# A nanobody against an NTF2 family protein from Sphingobacterium

The binder covers a largely helical surface of a nuclear transport factor 2 (NTF2) family protein from Sphingobacterium, together with the neighboring loops and a short stretch of strand. The surface mixes nonpolar side chains with serines and aspartates. All structures and outcomes described here are computed predictions, not laboratory measurements.

Target sequence, possibly one domain of the protein: MRTTLKTIAAALIMVTSLSSFASEKANPLKDVKSDMVIGSYVDAVTVGSIDLNKFLFADDFQYSNVNNNDRVGKKEYIKFLKANKGNKYDCKSSYEVLSQDGKVCVAKATMAFDNFTRVDYITLNQGKDGWKVSKVETTYP

Starting nanobody (VHH): QVQLQESGGGLVQAGGSLRLSCAASGNIDSIYWMGWYRQAPGKEREFVAAISRTGIPLYADSVKGRFTISRDNAKNTVYLQMNSLKPEDTAVYYCASIFEDYWGQGTQVTVSS

Here is the predicted structure of the unmutated complex.
Amino acid sequence: MRTTLKTIAAALIMVTSLSSFASEKANPLKDVKSDMVIGSYVDAVTVGSIDLNKFLFADDFQYSNVNNNDRVGKKEYIKFLKANKGNKYDCKSSYEVLSQDGKVCVAKATMAFDNFTRVDYITLNQGKDGWKVSKVETTYP
Amino acid sequence: QVQLQESGGGLVQAGGSLRLSCAASGNIDSIYWMGWYRQAPGKEREFVAAISRTGIPLYADSVKGRFTISRDNAKNTVYLQMNSLKPEDTAVYYCASIFEDYWGQGTQVTVSS
């Protein structure tokens, strides 16, 4: 079984060049559309830690909150997501692609909670290992 | 382990509607994106629709505007509402977890002209 484009026959396999005996820990987001990466990011923010977090973010990822100048990198942001896990399935979430130009995608994700709304402006870049989130700028309008 | 069970397939006339259900059981907290694939005789299995755990949908171009995917997390069930059905929608429809590679057994949808 496998990555996103499932055909009749294929069980999962495998990026296997002969030089690689890595487990099934290959990046499951490698071949998916940017939309699925955006949605997986929204899941990570709203329900907390998920197994995909380590594949969502570029190594040079930067987070900022424009309301209070928080600036953090990938490892610290993932820790923050883990620390804030909880049942927030009731937020109303949506996204809009603001631009896509080749290997860069900018999206606006809106997460409406009972008494506030979080808006994340998300920059994604497509590299050899698929689409990854490289920047998030959070506002609370 | 996760088990996925489809229901709701059947025979319907063109222009009609049908609603598929996929109930998930087992260790479902590890599943985020769920969706539907379909396979017509002699053709490759193709993506139809998926929905994130928080309700963000994704559709294949061929079904956009006619099919609606939804998710009831309290019942651990994903639904595919299929409207304005066409004979080319005839296929076995499979529920799947997109990243975790769990699959249902499939349900037949047949659209007569």

Residues are numbered sequentially along each chain, without an antibody numbering scheme. Each trial changes the parent sequence, meaning the best design so far, and is compared with it. All changes are in the binder.

## The edge of CDR3 and the CDR2 turn

Trial 1 makes the change D101S in CDR3, where the binder's Asp101 only grazes the target's Arg2 and Lys6. The change is predicted to stabilize the complex and enters the parent sequence. Ser101 has no lasting contact with the target, and the binder shifts position, so local contacts do not explain the gain.

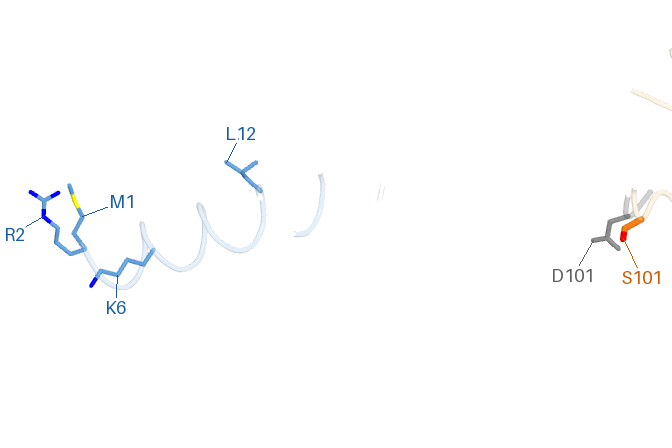
D101S near the target's Arg2 and Lys6, with the old side chain in gray, the new one in orange and target residues in blue. These views use one predicted model apiece and draw its polar contacts as dashes; the description keeps to bonds found in a majority of the models.

Trial 2 tests R53Y+T54I in CDR2. Both original residues hydrogen-bond to the target's Asp43 through their backbones and touch its Val47. Thr54 also bonds to Asp43 through its hydroxyl, while Arg53 lies near the target's similarly charged Lys88. The pair is predicted to destabilize the complex, and no reliable binding mode emerges. Isoleucine cannot replace the hydroxyl's hydrogen bond, which may matter, but either change could be responsible.

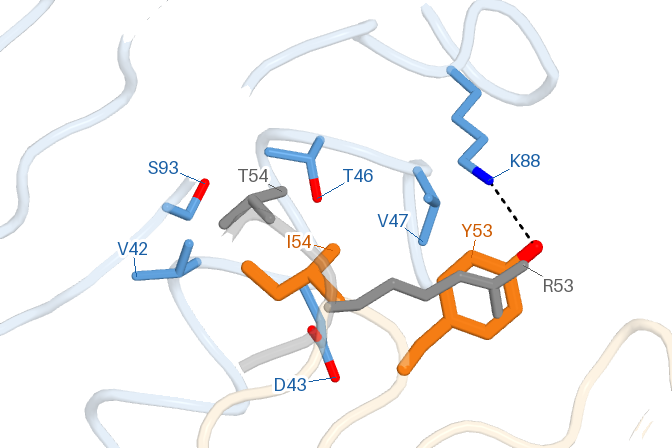
R53Y+T54I with the target's Asp43, Val47 and Lys88.

Trial 3, S52D, replaces another CDR2 residue that hydrogen-bonds to the target's Asp43. Strong destabilization is predicted, with no dependable placement of the binder. The likely cause is that a hydrogen-bond donor gives way to a negative charge facing another negative charge.

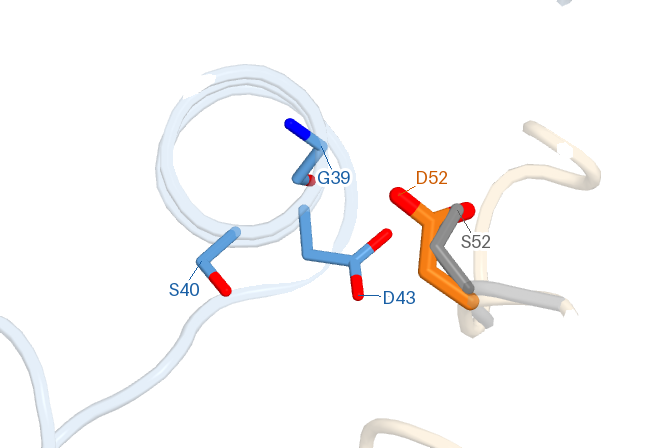
S52D overlaid on the parent's pose, beside the target's Gly39, Ser40 and Asp43.

## Around the target's Asp35 and Met36

In trial 4, L58D+F99L alters two nonpolar contacts. The binder's Leu58 rests against the target's Asp35, and its Phe99 lies among the target's Pro28, Leu29, Met36 and Leu52. Together the changes are predicted to destabilize the complex, and the binder's position becomes uncertain. Leucine may fill the greasy patch less well than phenylalanine, and Asp58 could repel Asp35, but the effects cannot be separated.

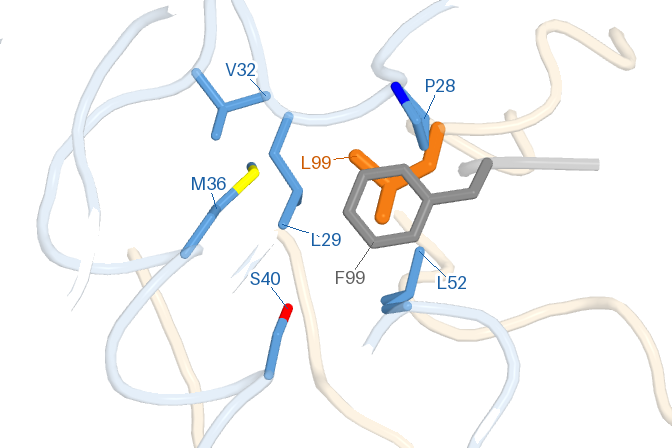
F99L among the target's Pro28, Leu29, Met36 and Leu52.

Trial 5 combines R53H+L58N. In the parent sequence, Arg53 contacts the target's Asp43 and Val47, and Leu58 touches its Asp35. The prediction is a less stable complex, without a well-defined pose. Asparagine offers less nonpolar surface than leucine, though histidine at position 53 could equally account for the result.

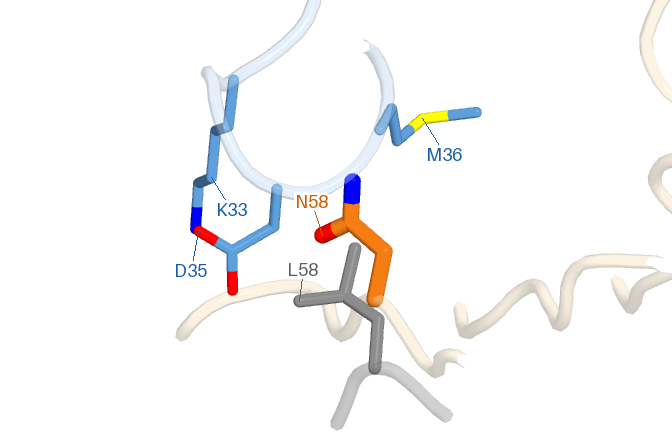
L58N near the target's Lys33, Asp35 and Met36.

Trial 6, L58F+I98L, changes the binder's Leu58 next to the target's Asp35 and its Ile98 next to the target's Met36. This combination is predicted to destabilize the complex greatly and gives no trustworthy arrangement of the chains. Both positions stay hydrophobic, so size or branching may matter at one or both.

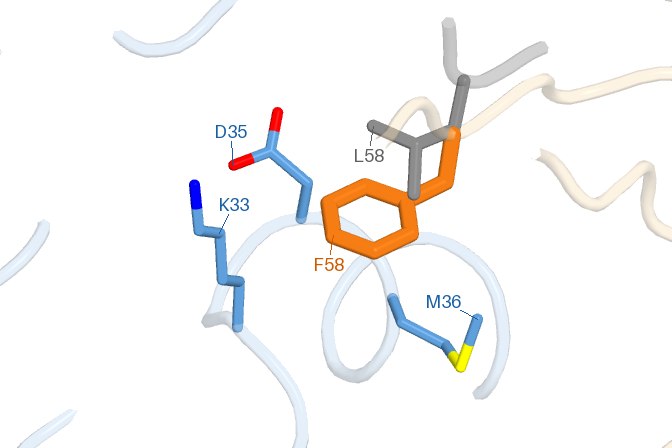
L58F near the target's Lys33, Asp35 and Met36.

## CDR2 along the helix and strand

Trial 7 introduces R53L+I56L. Arg53 touches the target's Asp43 and Val47 and sits close to its Lys88, while Ile56 lies against the target's Gly39, Val42, Ser93 and Tyr95. The pair is predicted to stabilize the complex, and both changes are carried forward.

Leu53 keeps the backbone bond to Asp43 and the contact with Val47, without placing a positive charge near Lys88. Leu56 leaves Gly39 and adds the target's Ser94, lying more fully along the strand. As the pose shifts, the binder's Tyr32 trades the target's Asp43 and Ser49 for its Ile50, and the binder's Thr54 loses touch with Val47. Charge relief and a better fit are both plausible, and this trial does not distinguish them.

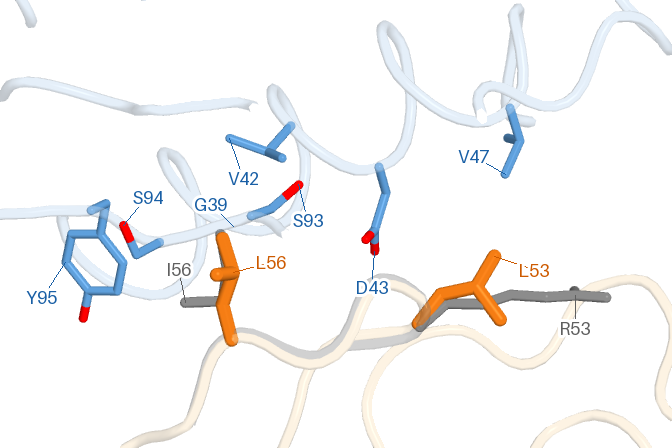
R53L+I56L with the old binder overlaid on the new pose, showing the target's Asp43, Val47, Ser93, Ser94 and Tyr95.

Trial 8, L53R, restores arginine where Leu53 meets the target's Asp43 and Val47, leaving Leu56 in place. The reversal is predicted to destabilize the complex. Arg53 makes the same contacts, but the binder moves: its Ser52 loses the hydrogen bond to Asp43, and its Tyr32 regains the target's Ser49. Leucine therefore helps in this background, perhaps by letting the turn sit better around Asp43.

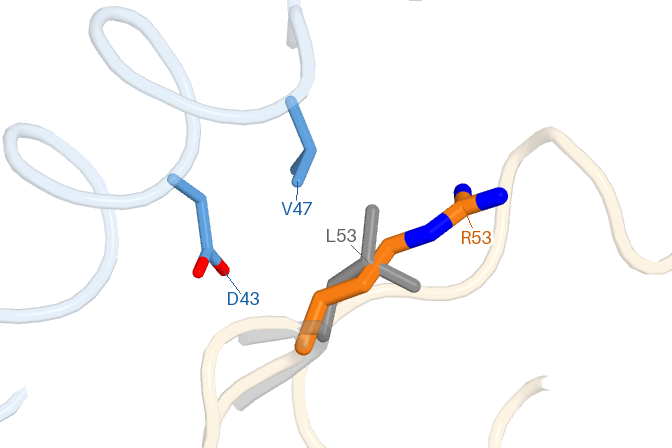
L53R beside the target's Asp43 and Val47.

Trial 9 pairs T54N+F99W. The binder's Thr54 hydrogen-bonds to the target's Asp43 and touches its Thr46, and Phe99 nestles against the target's Leu29, Met36 and Leu52. A large loss of stability is predicted, and the binder finds no convincing position. Asparagine may present its donor at the wrong distance, or tryptophan may be too bulky for the patch.

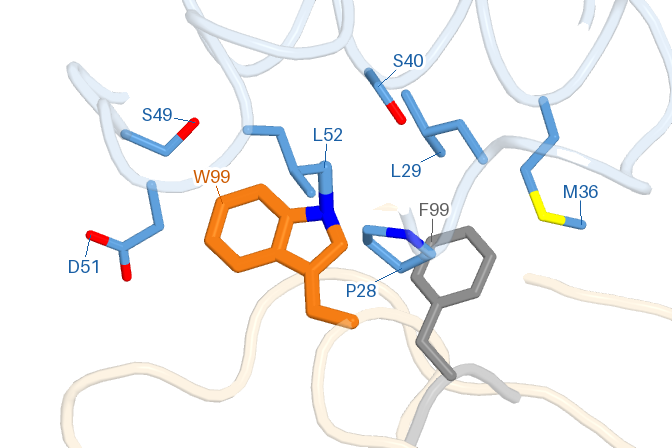
F99W among the target's Leu29, Met36 and Leu52.

Trial 10, S52G, removes the side chain with which the binder's Ser52 bonds to the target's Asp43. This is predicted to destabilize the complex severely, leaving the pose unresolved. Glycine adds no charge, so repulsion alone cannot explain this position's sensitivity. Both glycine and aspartate lack the serine hydroxyl, which suggests that its hydrogen bond matters.

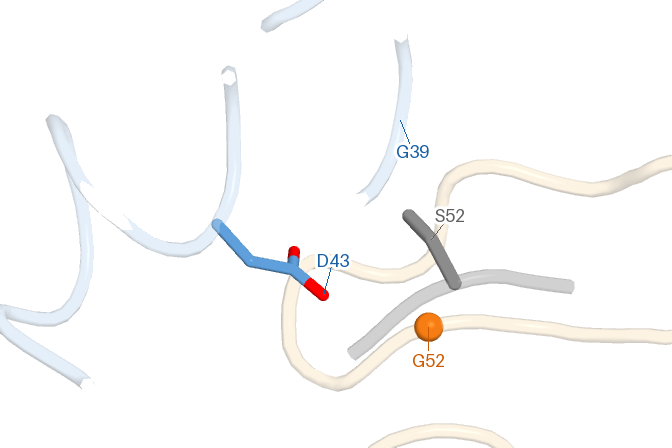
S52G near the target's Gly39 and Asp43.

Trial 11 is L53D, at the leucine that touches the target's Val47 and bonds to its Asp43 through the backbone. The complex is predicted to be much less stable, and no credible pose is found. Aspartate probably brings an unwelcome charge close to Asp43 while offering little to the nonpolar Val47.

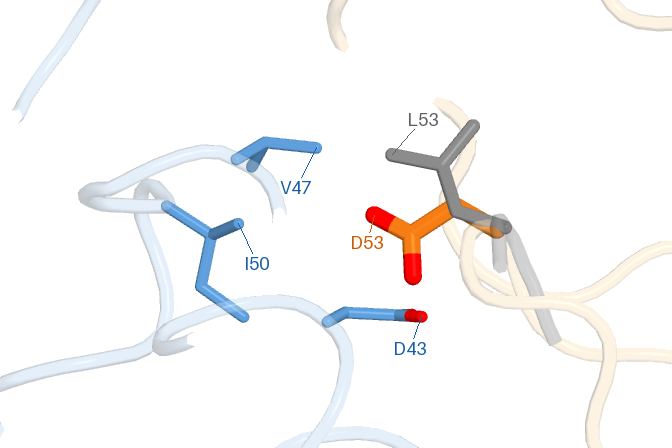
L53D overlaid on the parent's pose, near the target's Asp43, Val47 and Ile50.

## The flanking loops and the central helix

In trial 12, F99S replaces the CDR3 ring that contacts the target's Leu29, Met36 and Leu52. The change is predicted to destabilize the complex. The binder shifts, and Ser99 merely brushes the target's Pro28 and Leu29. A small polar side chain probably leaves this hydrophobic patch poorly covered.

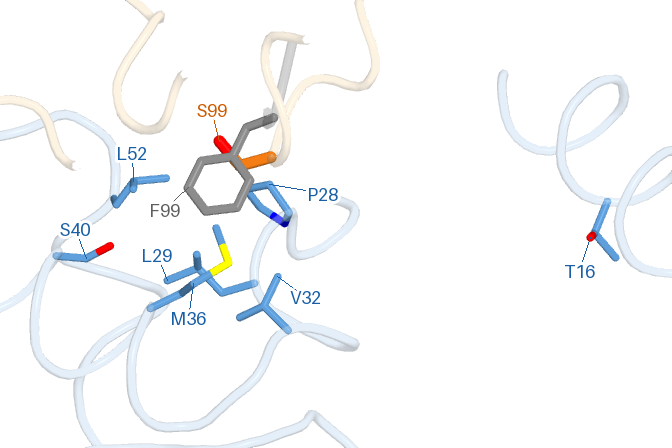
F99S with the target's Pro28, Leu29, Met36 and Leu52.

Trial 13 makes Y32W+L58D. Tyr32 in CDR1 leans on the target's Ile50 and hydrogen-bonds to the backbone of its Asp51, while Leu58 touches the target's Asp35. Destabilization is predicted for the pair.

In the shifted pose, Trp32 lies against the target's Val47 and Ser49, without the bond to Asp51. Asp58 forms a salt bridge with the target's Lys33 but stays close to the negative Asp35. The binder's Pro57 and Tyr59 gain backbone hydrogen bonds to the target's Tyr95 and Lys33, respectively, and Leu56 touches the target's Gly39. These additions may be outweighed by the lost tyrosine contacts, the charge repulsion, or both.

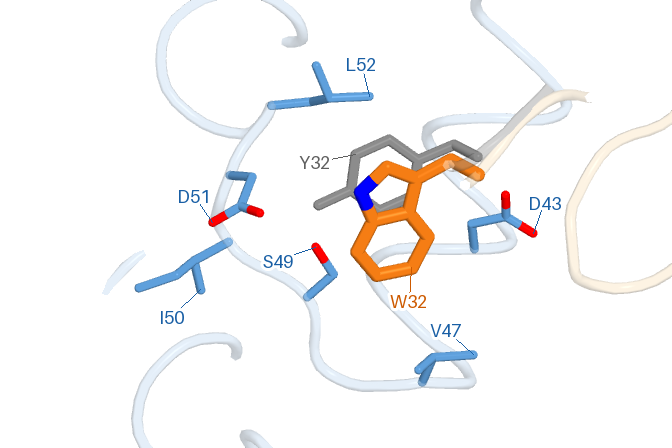
Y32W near the target's Val47, Ser49, Ile50 and Asp51.

Trial 14 tries S52D in the parent sequence that now carries Leu53 and Leu56, where Ser52 still bonds to the target's Asp43. Once more the change is predicted to destabilize the complex strongly, with no settled pose. The need for the hydroxyl seems to persist with different neighbors.

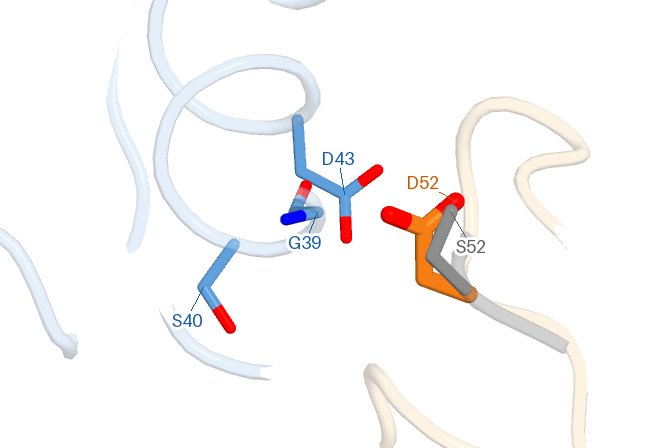
S52D overlaid on the parent's pose, with the target's Gly39, Ser40 and Asp43.

Trial 15, S101G, changes a CDR3 residue that has no consistent partner on the target. Predicted stability is essentially unchanged, and the parent sequence keeps serine. The pose shifts, but Gly101 also stays out of regular contact. The earlier gain here may thus owe more to removing aspartate than to adding serine.

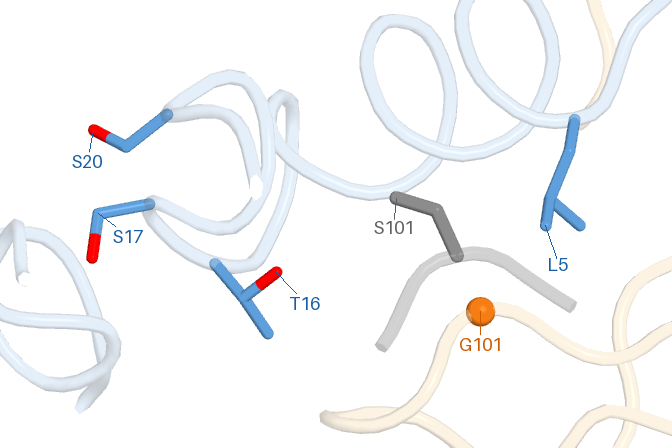
S101G with the target's Leu5, Thr16, Ser17 and Ser20.

Trial 16 makes W33Y in CDR1. The binder's Trp33 covers the target's Met36 and Gly39 and hydrogen-bonds to its Ser40. The change is predicted to stabilize the complex substantially and joins the parent sequence.

Tyr33 keeps the contacts with Met36 and Gly39 but loses the bond to Ser40. The binder repositions so that its framework residue Phe47 and its Leu58 both reach Met36, and its Phe99 reaches the target's Val32. The smaller ring may let these neighbors close in around the methionine, a gain that apparently outweighs the lost hydrogen bond.

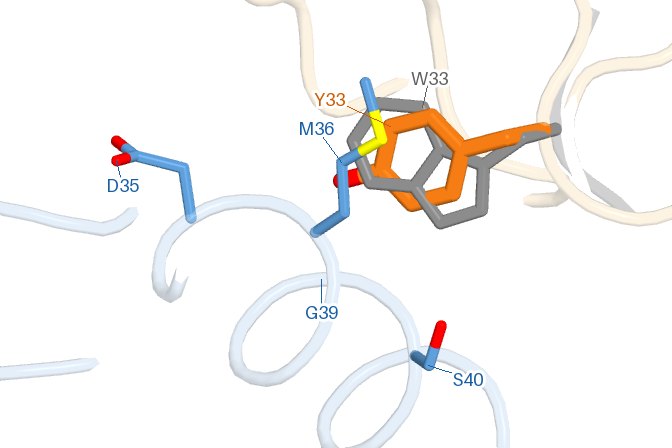
W33Y over the target's Met36, Gly39 and Ser40.

Trial 17, T54H, replaces the threonine that lies against the target's Asp43 and bonds to it through both backbone and side chain. The prediction is marked destabilization, with the binder's placement in doubt. Histidine can donate a hydrogen bond, but its ring probably cannot match the geometry of the compact hydroxyl. That reading also fits the earlier paired changes to isoleucine and asparagine.

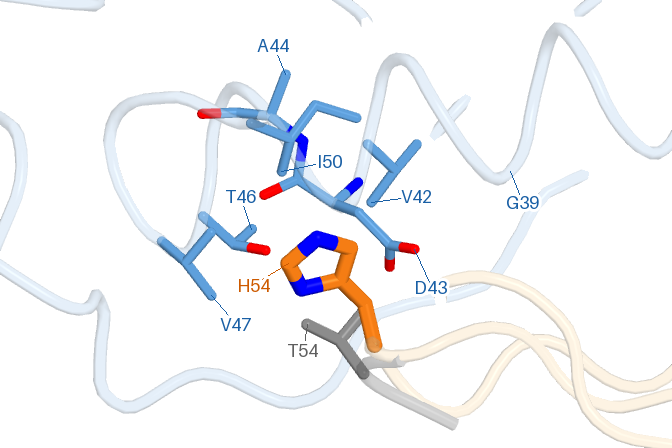
T54H overlaid on the parent's pose, near the target's Asp43, Thr46 and Val47.

Trial 18 tests Y33R, where the binder's Tyr33 lies over the target's Met36 and Gly39. Arginine is predicted to destabilize the complex sharply, and no reliable pose results. A flexible, charged side chain is probably a poor substitute for the flat aromatic face that tyrosine and tryptophan both present to this helix.

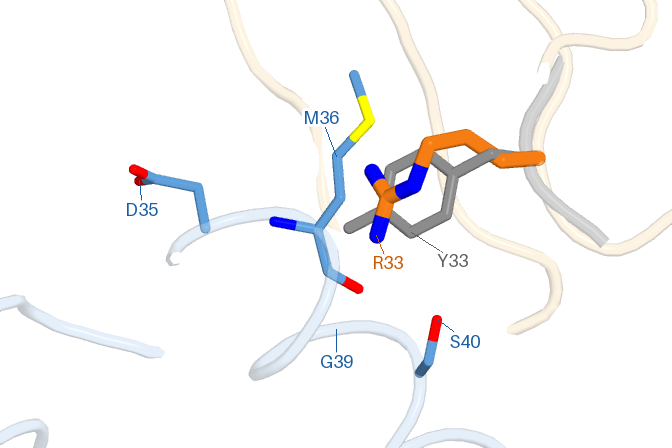
Y33R overlaid on the parent's pose, near the target's Asp35, Met36, Gly39 and Ser40.

## The interface as a whole

The best design comes from trial 16 and carries W33Y+R53L+I56L+D101S. It is predicted to form a far more stable complex than the starting nanobody, and its interface is modelled with confidence.

Final sequence: QVQLQESGGGLVQAGGSLRLSCAASGNIDSIYYMGWYRQAPGKEREFVAAISLTGLPLYADSVKGRFTISRDNAKNTVYLQMNSLKPEDTAVYYCASIFESYWGQGTQVTVSS

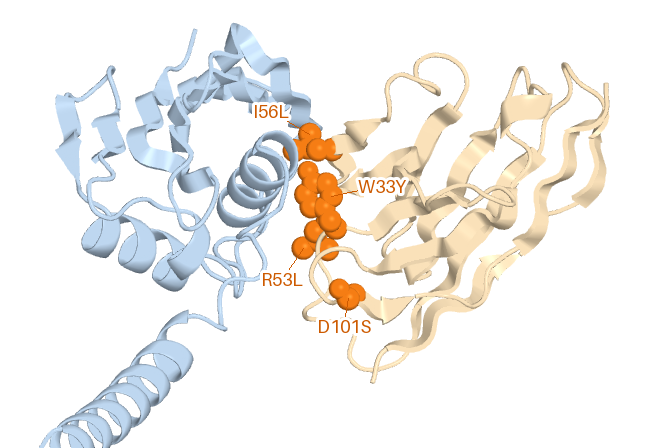
The final complex, with the target in pale blue, the binder in pale orange and side chains that differ from the start as orange spheres.

The predictions favor a binder that surrounds the target's Asp43 with hydrogen-bond donors. The hydroxyls of the binder's Ser52 and Thr54 and the backbone at positions 53 and 54 fill this role. Leucine is favored at position 53 over arginine and especially over aspartate.

They also favor close nonpolar packing around the target's Met36, supplied by the binder's Tyr33, Phe47, Leu58, Ile98 and Phe99. Position 33 prefers the moderate aromatic ring of tyrosine, and Phe99 extends the cover to the target's Leu29, Val32 and Leu52. At the edges, the binder's Leu56 follows the target's strand from Ser93 to Tyr95, and its Tyr32 hydrogen-bonds to the target's Asp51. Positions 32, 56, 58 and 98 are changed only in pairs, so their individual preferences are less certain. Position 101 accepts serine or glycine about equally.

The predictions argue against acidic residues facing Asp43, loss of either hydroxyl there, a small polar residue at position 99, and arginine at position 33. An added salt bridge or hydrogen bond is not enough to make a design better, and the largest predicted gain comes from a change that gives up a hydrogen bond while drawing more side chains around Met36.